The surface this binder covers is a run of β-strands and their adjoining loops on a putative restriction endonuclease domain-containing protein. It offers exposed backbone, a patch of nonpolar side chains and several acidic groups. The binder is a nanobody of 125 residues, numbered sequentially along the chain rather than by an antibody scheme.

The target: MALPQKQVYTSEDYWNLPDGQRAELIDGKLYAMAPPYRIHQELVGELYSTIHNYIHLKNGFCKVYPAPFAVNLTANDKTWVEPDISVICDKSKLSDRGCEGAPDWIIEIVSPGSSRMDYSVKLFKYRTAGVREYWIVNPLKKVVQTYSFEGEEDSNAFLFDEEIPVHIFDGLTIKISELLQ

The starting nanobody: QVQLVESGGGSVQAGGSLRLSCAASGRTSSIKAMAWFRQAPGKERENVAVIGWKDGYTYYAESVKGRFTISRDNAKNTVYLQMNSLKPEDTAVYYCAALVLSSRSPRSSRLYLYWGQGTQVTVSS

Modelled complex:
């Protein structure tokens, strides 16, 4: 639930959150983040490792970061998100604070009891900001929704035991059930 | 974004027929497929039939092949399930569902984002 006590929150409000409080700033509104469960953290670690090892194996120059990792999504004062996984292939976007502008690939993992932003709003924000690929991984339902924003845009749904092609990395497929063993 | 309303459920004797309807409204242009699922007491929800929205592809569970027919009227955004030769084992709540993402597994209920509230079908012997 947003904290509407201010008309507009800024980057300073985001960076000055009290210790132990985490939130995302979206269009000047703060949205609290719930603590993650074990399955969420397991998926972050496994996805990070899989993507990192693939990039390294191919001598690629993209970088992958697990949350917490701040993304100044629109490179302005009003939107800072913390995707569970961010893949950035334009290193000029990297700063000491995180990423300035849109990552190439964002993965978000659904948590029980999370007060996360409405996924349709995030989908629109990521597409408009220039994200190339967006995944919503739902360990409760054991499904993955994938969105490609390049060329003819498409959206797909996969079960955890299906091989999921990664649009921005030709030749990479991910099967979530194998990651979770 | 997509609302689904079922109708046509009820009680019938074994060997009888029923026709279920499911009207879709809202952002119906996003629909890739429509499906009927059912859930009997104490059992898991199972796919009964699927119909592709543009190509008309159909799939039927083995337990209903030859007895049930799924069809669509795209002008009315409505899908139908004609259920013939009904058996007591067909007793269940029947749900209409809409698939709005492309999928290789359109029989899996977990991939459907939009659901009707269900309609009861009771088949007495």
């Amino acid at each position: 639930m947003a904290l509407p006590q201010k008309q507009v929150y800024t980057s300073e409000d985001y960076w000055n959150l009290p210790d132990g409080q985490r939130a995302e700033l979206i269009d000047g509104k703060l949205y609290a983040m719930a603590p993650p469960y074990r399955i969420h953290q397991e998926l972050v670690g496994e996805l990070y490792s899989t993507i990192h090892n693939y990039i390294h194996l191919k001598n690629g120059f993209c970088k992958v970061y697990p949350a917490p990792f701040a993304v100044n999504l629109t490179a302005n004062d009003k939107t800072w998100v913390e995707p569970d996984i961010s893949v950035i292939c334009d290193k000029s976007k990297l700063s000491d604070r995180g990423c300035e502008g849109a990552p190439d690939w964002i993965i978000e993992i659904v948590s029980p009891g999370s007060s996360r932003m409405d996924y349709s709003v995030k989908l629109f924000k990521y597409r408009t900001a220039g994200v190339r690929e967006y995944w919503i991984v739902n360990p409760l339902k054991k499904v993955v929704q994938t969105y490609s924003f390049e060329g003819e845009e498409d959206s797909n749904a996969f079960l955890f035991d299906e091989e999921i092609p990664v649009h921005i990395f030709d030749g990479l497929t991910i099967k979530i059930s194998e990651l979770l063993q | 974004q997509v609302q689904l309303v079922e109708s046509g459920g009820g009680s019938v004797q074994a060997g009888g027929s029923l026709r279920l309807s499911c009207a879709a409204s809202g952002r119906t242009s996003s629909i890739k497929a429509m499906a009927w699922f059912r859930q009997a007491p104490g059992k898991e929800r199972e796919n009964v039939a699927v119909i592709g929205w543009k190509d008309g592809y159909t799939y039927y569970a083995e337990s209903v092949k030859g007895r049930f027919t799924i069809s669509r009227d795209n002008a009315k955004n409505t899908v139908y399930l004609q259920m013939n030769s009904l058996k007591p084992e067909d007793t269940a709540v029947y749900y209409c569902a809409a698939l709005v993402l492309s999928s290789r597994s359109p029989r899996s209920s977990r991939l459907y984002l939009y659901w009707g509230q269900g309609t009861q079908v009771t088949v007495s012997s």

Every structure and binding verdict here is a computed prediction, with no experiment behind it.

The nanobody starts out gripping through its CDR3 loop. Its Leu101 lies against the target's Gln145, Tyr147 and Ser155 to Ala157, while its Ser102 pairs backbone to backbone with Ser155 and Ala157. Binder Ser105, Ser108 and Leu111 gather around target Leu159, and binder Arg104 and Arg110 hydrogen-bond to the backbone of target Glu163 and Lys141, respectively. Each round makes substitutions in the best design so far, the incumbent.

Does S105R make a better binder, a worse one or an equivalent one? A far worse one, by prediction. The binder's Ser105 rests on target Leu159 and hydrogen-bonds to Glu162, but with arginine the model finds no reliable placement for the nanobody. A positive charge looks suited to this acidic loop, so the starting contacts leave the size of the loss unexplained.

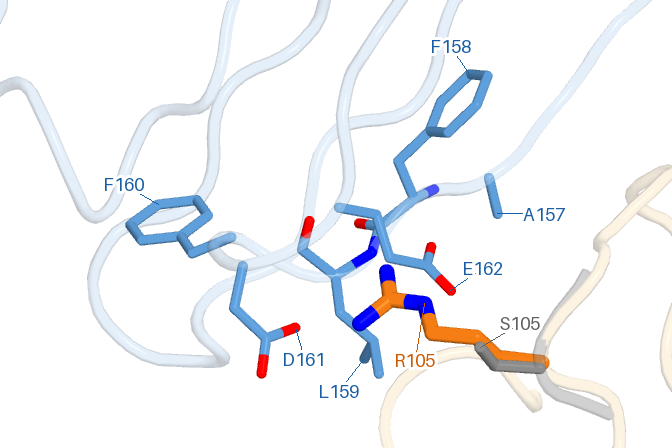
S105R overlaid on the earlier pose near target Leu159, Asp161 and Glu162, with the old side chain gray, the new one orange and the target's residues blue. The close-ups each come from a single predicted structure, whose polar contacts are dashed; a bond that most other predictions lack is treated as absent in the text.

How do S103N, S105D and L111W affect the binder compared with the incumbent? It probably underperforms by a wide margin, with no dependable model of the complex. The binder's Ser103 only grazes target Ala157, but the other changes disturb firmer contacts. Aspartate at 105 may repel target Glu162, and tryptophan may be too bulky where Leu111 fits against target Val143, Ala157 and Leu159.

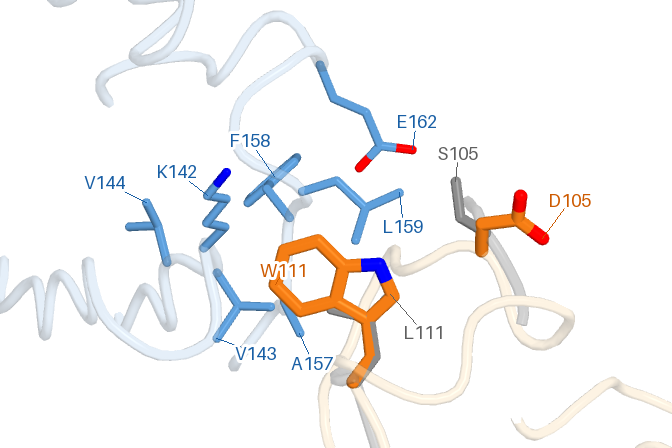
L111W and S105D overlaid on the earlier pose near target Val143, Ala157, Leu159 and Glu162.

Do S102H and R110F weaken the interaction with the target? Yes, the predicted interaction weakens greatly, and the docking becomes uncertain. Phenylalanine cannot supply the side-chain hydrogen bond from binder Arg110 to the backbone of target Lys141. Histidine could in principle keep the backbone pairing of binder Ser102, but either new ring might be responsible.

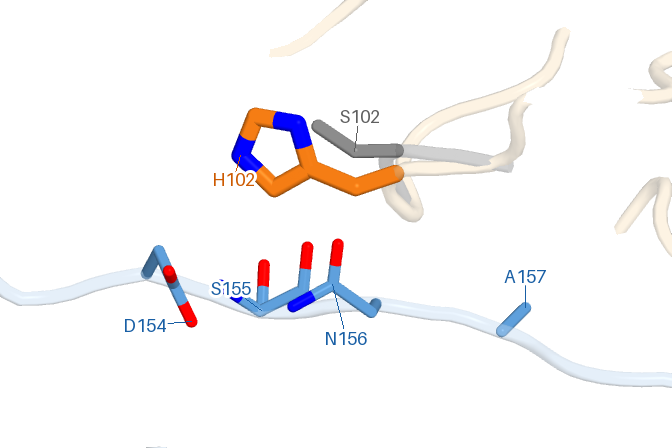
S102H overlaid on the earlier pose beside target Asp154 to Ala157.

Is binding preserved, improved or reduced following S102L, S105N and S108A? Predicted binding is sharply reduced, leaving no trustworthy pose. These binder serines provide the backbone pairing, the hydrogen bond to target Glu162 and part of the cover over target Leu159. Changing them together may disturb the loop's fit, though no single culprit can be named.

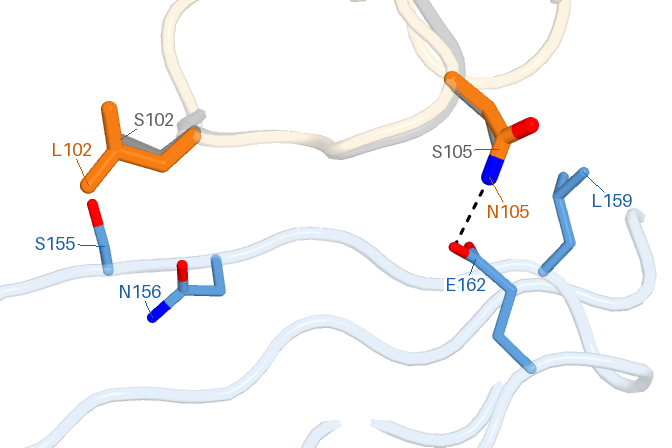
S102L and S105N with target Ser155, Asn156, Leu159 and Glu162.

Do V100L, L101Y and S102T give a better, worse or equivalent binder? The prediction is a worse binder. The binder's Leu100 brushes target Ser155 as valine does, and its Thr102 retains the backbone pairing. Its Tyr101 keeps leucine's neighbours and adds hydrogen bonds to target Gln145 and Tyr147. The contacts do not explain the loss, a reminder that extra hydrogen bonds need not improve a design.

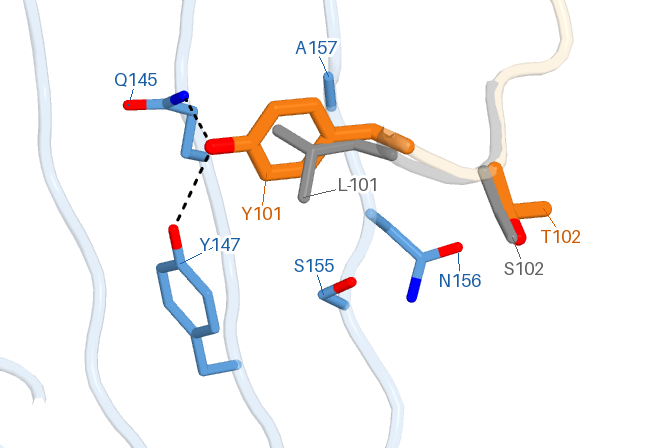
L101Y and S102T with target Gln145, Tyr147 and Ser155 to Ala157.

How does the binder compare with the incumbent after L101M, L111N and L113V? It probably falls far short, and cannot be positioned with confidence. The binder's Leu113 hardly reaches target Gln145, whereas Leu101 and Leu111 both pack broadly against the strands. A polar asparagine facing target Val143, Ala157 and Leu159 is a plausible cause, although the flexible methionine at 101 could contribute.

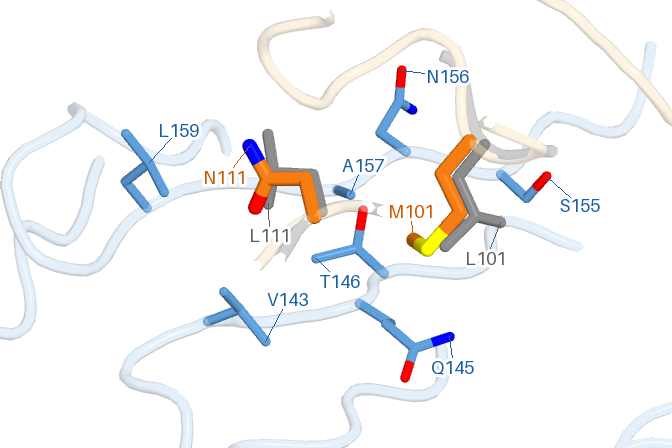
L101M and L111N overlaid on the earlier pose near target Val143, Gln145, Ala157 and Leu159.

Does S102N weaken the interaction? No, the modelled interaction is essentially unaffected. The binder's Asn102 keeps the backbone pairing with target Ser155 and Ala157, adds hydrogen bonds to Asp154 and the Ser155 backbone, and leans on Asn156. Those bonds may only repay the cost of taking polar groups out of water. The starting design remains the incumbent.

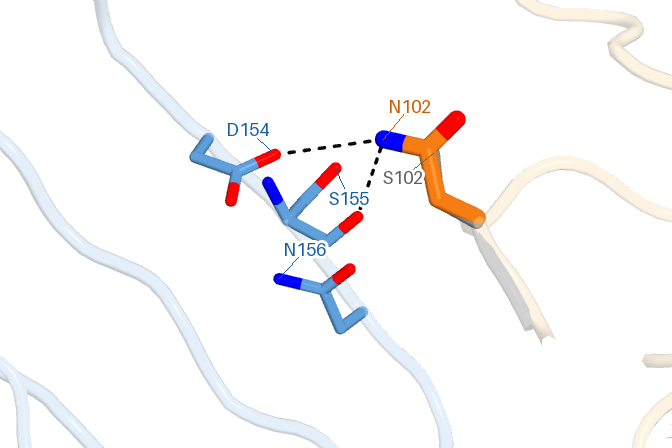
S102N with target Asp154, Ser155 and Asn156.

After S102R, R104Y and R110L, is binding preserved, improved or reduced? It is predicted to be reduced. The binder's Arg102 keeps the pairing and gains a salt bridge to target Asp154. Its Tyr104 now lies on target Phe158 and its Leu110 on Leu159, but the hydrogen bonds to the Glu163 and Lys141 backbone are gone. The new contacts may not make up for those losses.

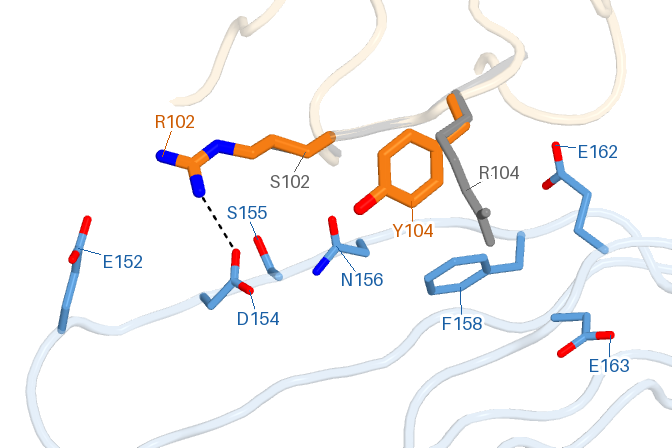
S102R and R104Y with target Asp154, Phe158 and Glu163.

Is the binder better, worse or equivalent with L101F, S102E and S108T? Worse, according to the model. All three binder positions keep their partners, so the contacts offer no clear explanation. Glutamate at 102 brings a negative charge near target Asp154, and threonine at 108 adds a branch against target Leu159, but this round cannot separate either from the phenylalanine.

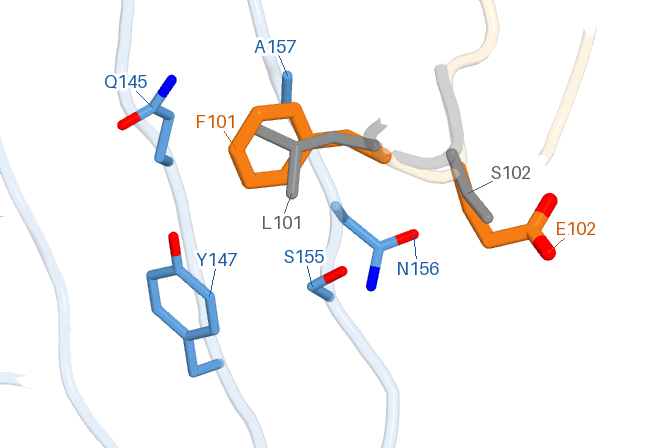
L101F and S102E with target Gln145, Tyr147 and Ser155 to Ala157.

How do L101G, S102M and L111M leave the binder relative to the incumbent? It probably performs far worse, and no convincing complex emerges. Glycine removes the binder side chain that covers target Gln145, Tyr147 and the neighbouring strand, and it may loosen the loop just before the backbone pairing. The methionines replacing binder Ser102 and Leu111 may share the blame.

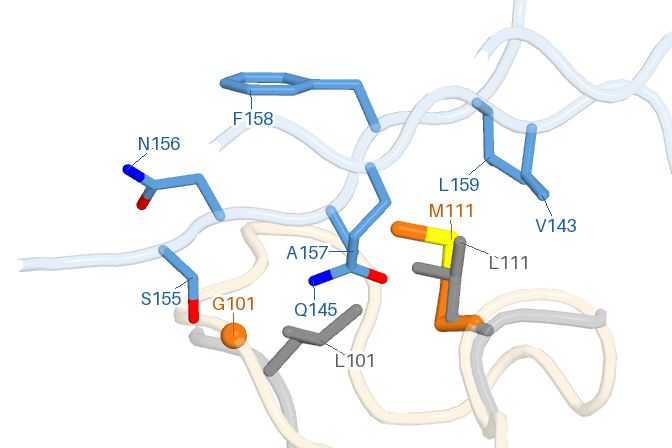
L111M and L101G overlaid on the earlier pose near target Val143, Gln145, Ala157 and Leu159.

Do S102N, S105R and S109D weaken the interaction? No, the predicted interaction tightens, and this design becomes the incumbent. The binder's Asn102 again adds hydrogen bonds to target Asp154 and Ser155. Its Arg105 gives up serine's hydrogen bond to target Glu162, but lies along Leu159 and Glu162 and forms a salt bridge with Asp161. Position 109 has no lasting target contact as serine or aspartate.

Alone, S105R is heavily penalized and S102N is neutral, so context matters. Perhaps Asn102 or Asp109 steadies the loop enough for the arginine to reach its partner.

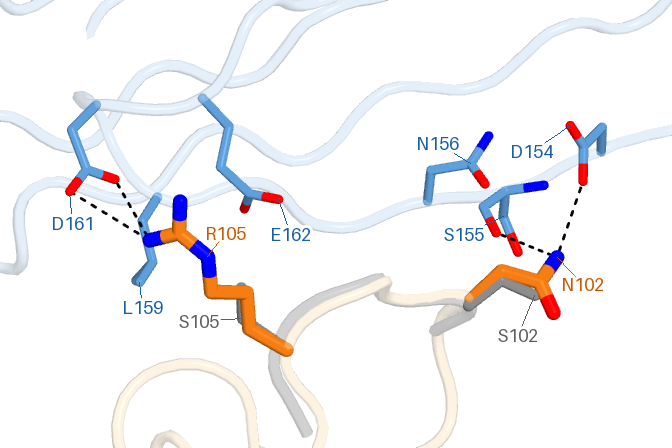
S102N and S105R with target Asp154, Ser155, Leu159, Asp161 and Glu162.

Is binding preserved, improved or reduced following S29F, R107G and L113N? Computed binding is improved, and all three substitutions are carried forward. Neither position 29 in the binder's CDR1 nor 107 in its CDR3 holds a target contact before or after, and Asn113 skims target Gln145 just as leucine does. The contacts leave the gain unexplained, though glycine might let CDR3 turn more comfortably.

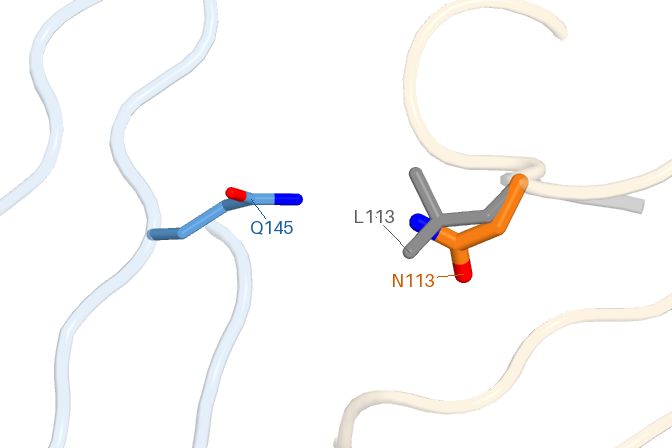
L113N beside target Gln145.

Does S108V yield a better, worse or equivalent binder? A much worse one is predicted, with no secure placement on the target. The binder's Ser108 sits against target Leu159, which might seem to invite a hydrophobic partner. The result suggests instead that the space is too tight for a branched side chain, or that the loop needs serine's hydroxyl. Threonine, alanine and valine have now all appeared here in losing designs.

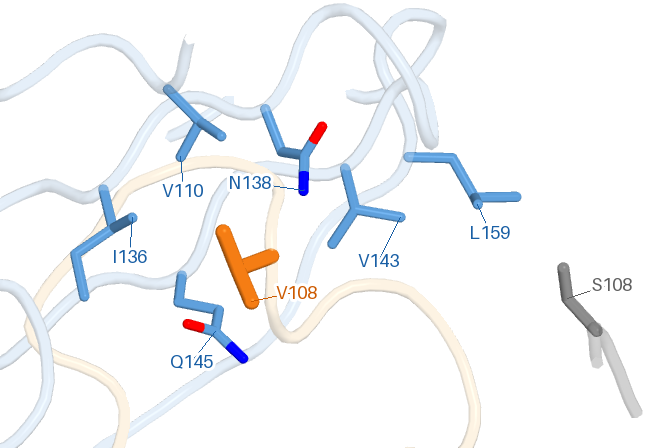
S108V overlaid on the earlier pose near target Val143, Gln145 and Leu159.

How does R110S affect the binder compared with the incumbent? It probably underperforms. The binder's Arg110 hydrogen-bonds to the backbone of target Lys141, whereas the short serine makes only glancing contact with Lys141 and Val143. A long hydrogen-bond donor seems useful here, consistent with the earlier losses involving phenylalanine and leucine.

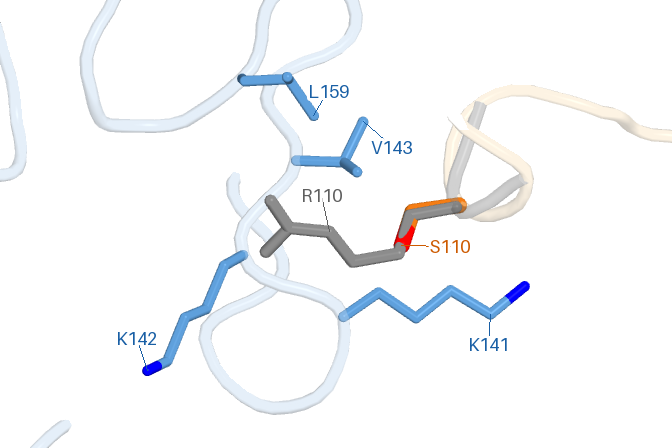
R110S with target Lys141, Lys142, Val143 and Leu159.

Do A33T and Y57S weaken the interaction? No, it is expected to tighten, and both join the incumbent. Position 33 in the binder's CDR1 and position 57 in its CDR2 make no persistent contact with the target in either form. The benefit is presumably indirect, perhaps through how these loops support CDR3, and cannot be assigned to either substitution alone.

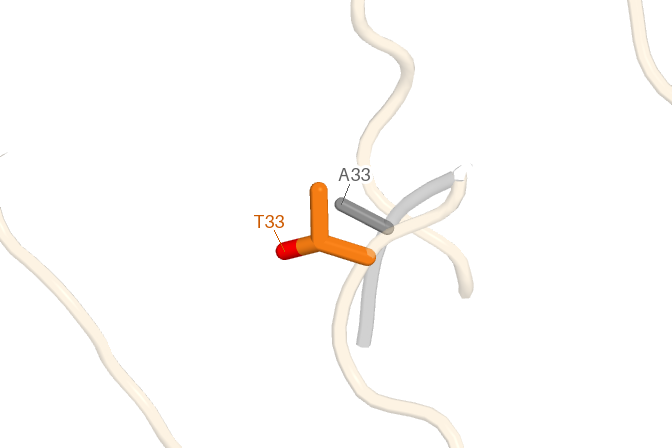
A33T, with no target residue close enough to be drawn.

With L101F, is binding preserved, improved or reduced? It is improved in the prediction, and the substitution is kept. The binder's Phe101 meets the same target residues as leucine: Gln145, Tyr147, Ser155, Asn156 and Ala157. Its broad, flat ring probably covers them more fully. The earlier loss involving L101F may therefore reflect its companions, S102E and S108T, or the different background.

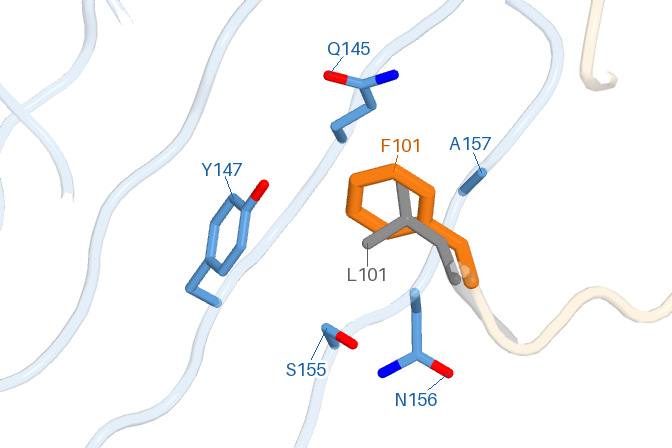
L101F with target Gln145, Tyr147 and Ser155 to Ala157.

Do F101H, S108G and L111N make the binder better, worse or equivalent? Far worse, by prediction, and the model no longer settles on a credible pose. Histidine makes the binder's ring at 101 smaller and more polar, glycine removes the side chain resting on target Leu159, and asparagine puts an amide against target Val143, Ala157 and Leu159. Any of these could undermine the packing.

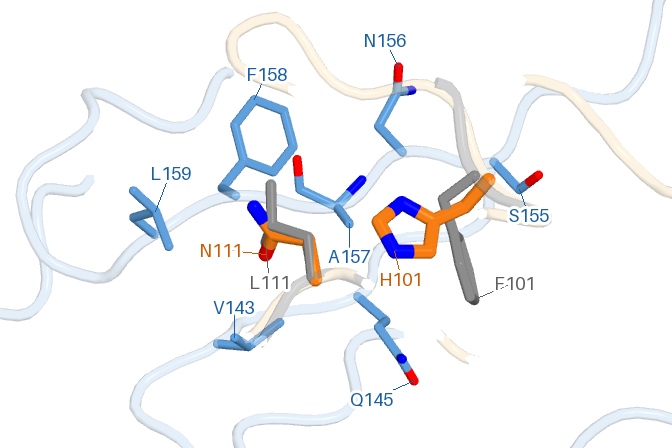
F101H and L111N overlaid on the earlier pose near target Val143, Gln145, Ala157 and Leu159.

The best design overall carries S29F, A33T, Y57S, L101F, S102N, S105R, R107G, S109D and L113N. It is predicted to bind far better than the start, through a confidently modelled interface.

Its sequence: QVQLVESGGGSVQAGGSLRLSCAASGRTFSIKTMAWFRQAPGKERENVAVIGWKDGSTYYAESVKGRFTISRDNAKNTVYLQMNSLKPEDTAVYYCAALVFNSRRPGSDRLYNYWGQGTQVTVSS

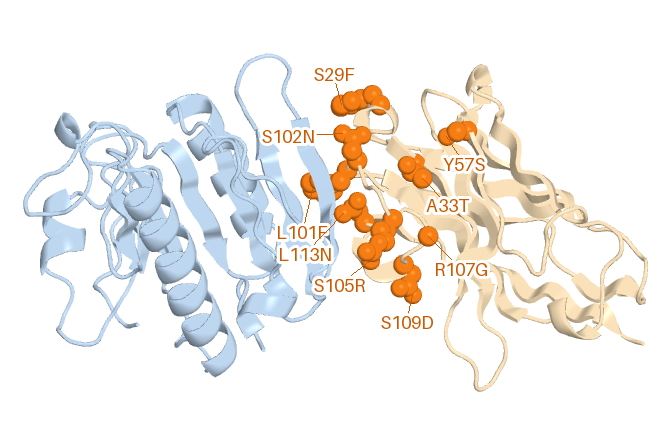
The whole final complex, with the target pale blue, the binder pale orange and the side chains that differ from the start as orange spheres.

What does this target want from a binder? The predictions favor a loop that pairs with the backbone of target Ser155 and Ala157, with nonpolar packing close by. That means phenylalanine at binder position 101, over target Gln145 and Tyr147, and leucine at 111, against target Val143, Ala157 and Leu159. At 108 they favor a small serine beside Leu159. Toward the acidic residues, they favor binder Asn102 reaching target Asp154 and binder Arg105 reaching Asp161, a pair that succeeds only in the company of Asp109. Binder Arg110 also seems worth keeping, although its bond to target Lys141 is not among the final model's contacts.

The predictions argue against valine at binder position 108, serine at 110 and arginine at 105 on its own. More tentatively, since these come only in combinations, they discourage replacing Leu111, putting glycine or a polar ring at 101, and placing acidic side chains at 102 or 105. They also reward some changes away from the interface, so new contacts alone are a poor guide to a better design.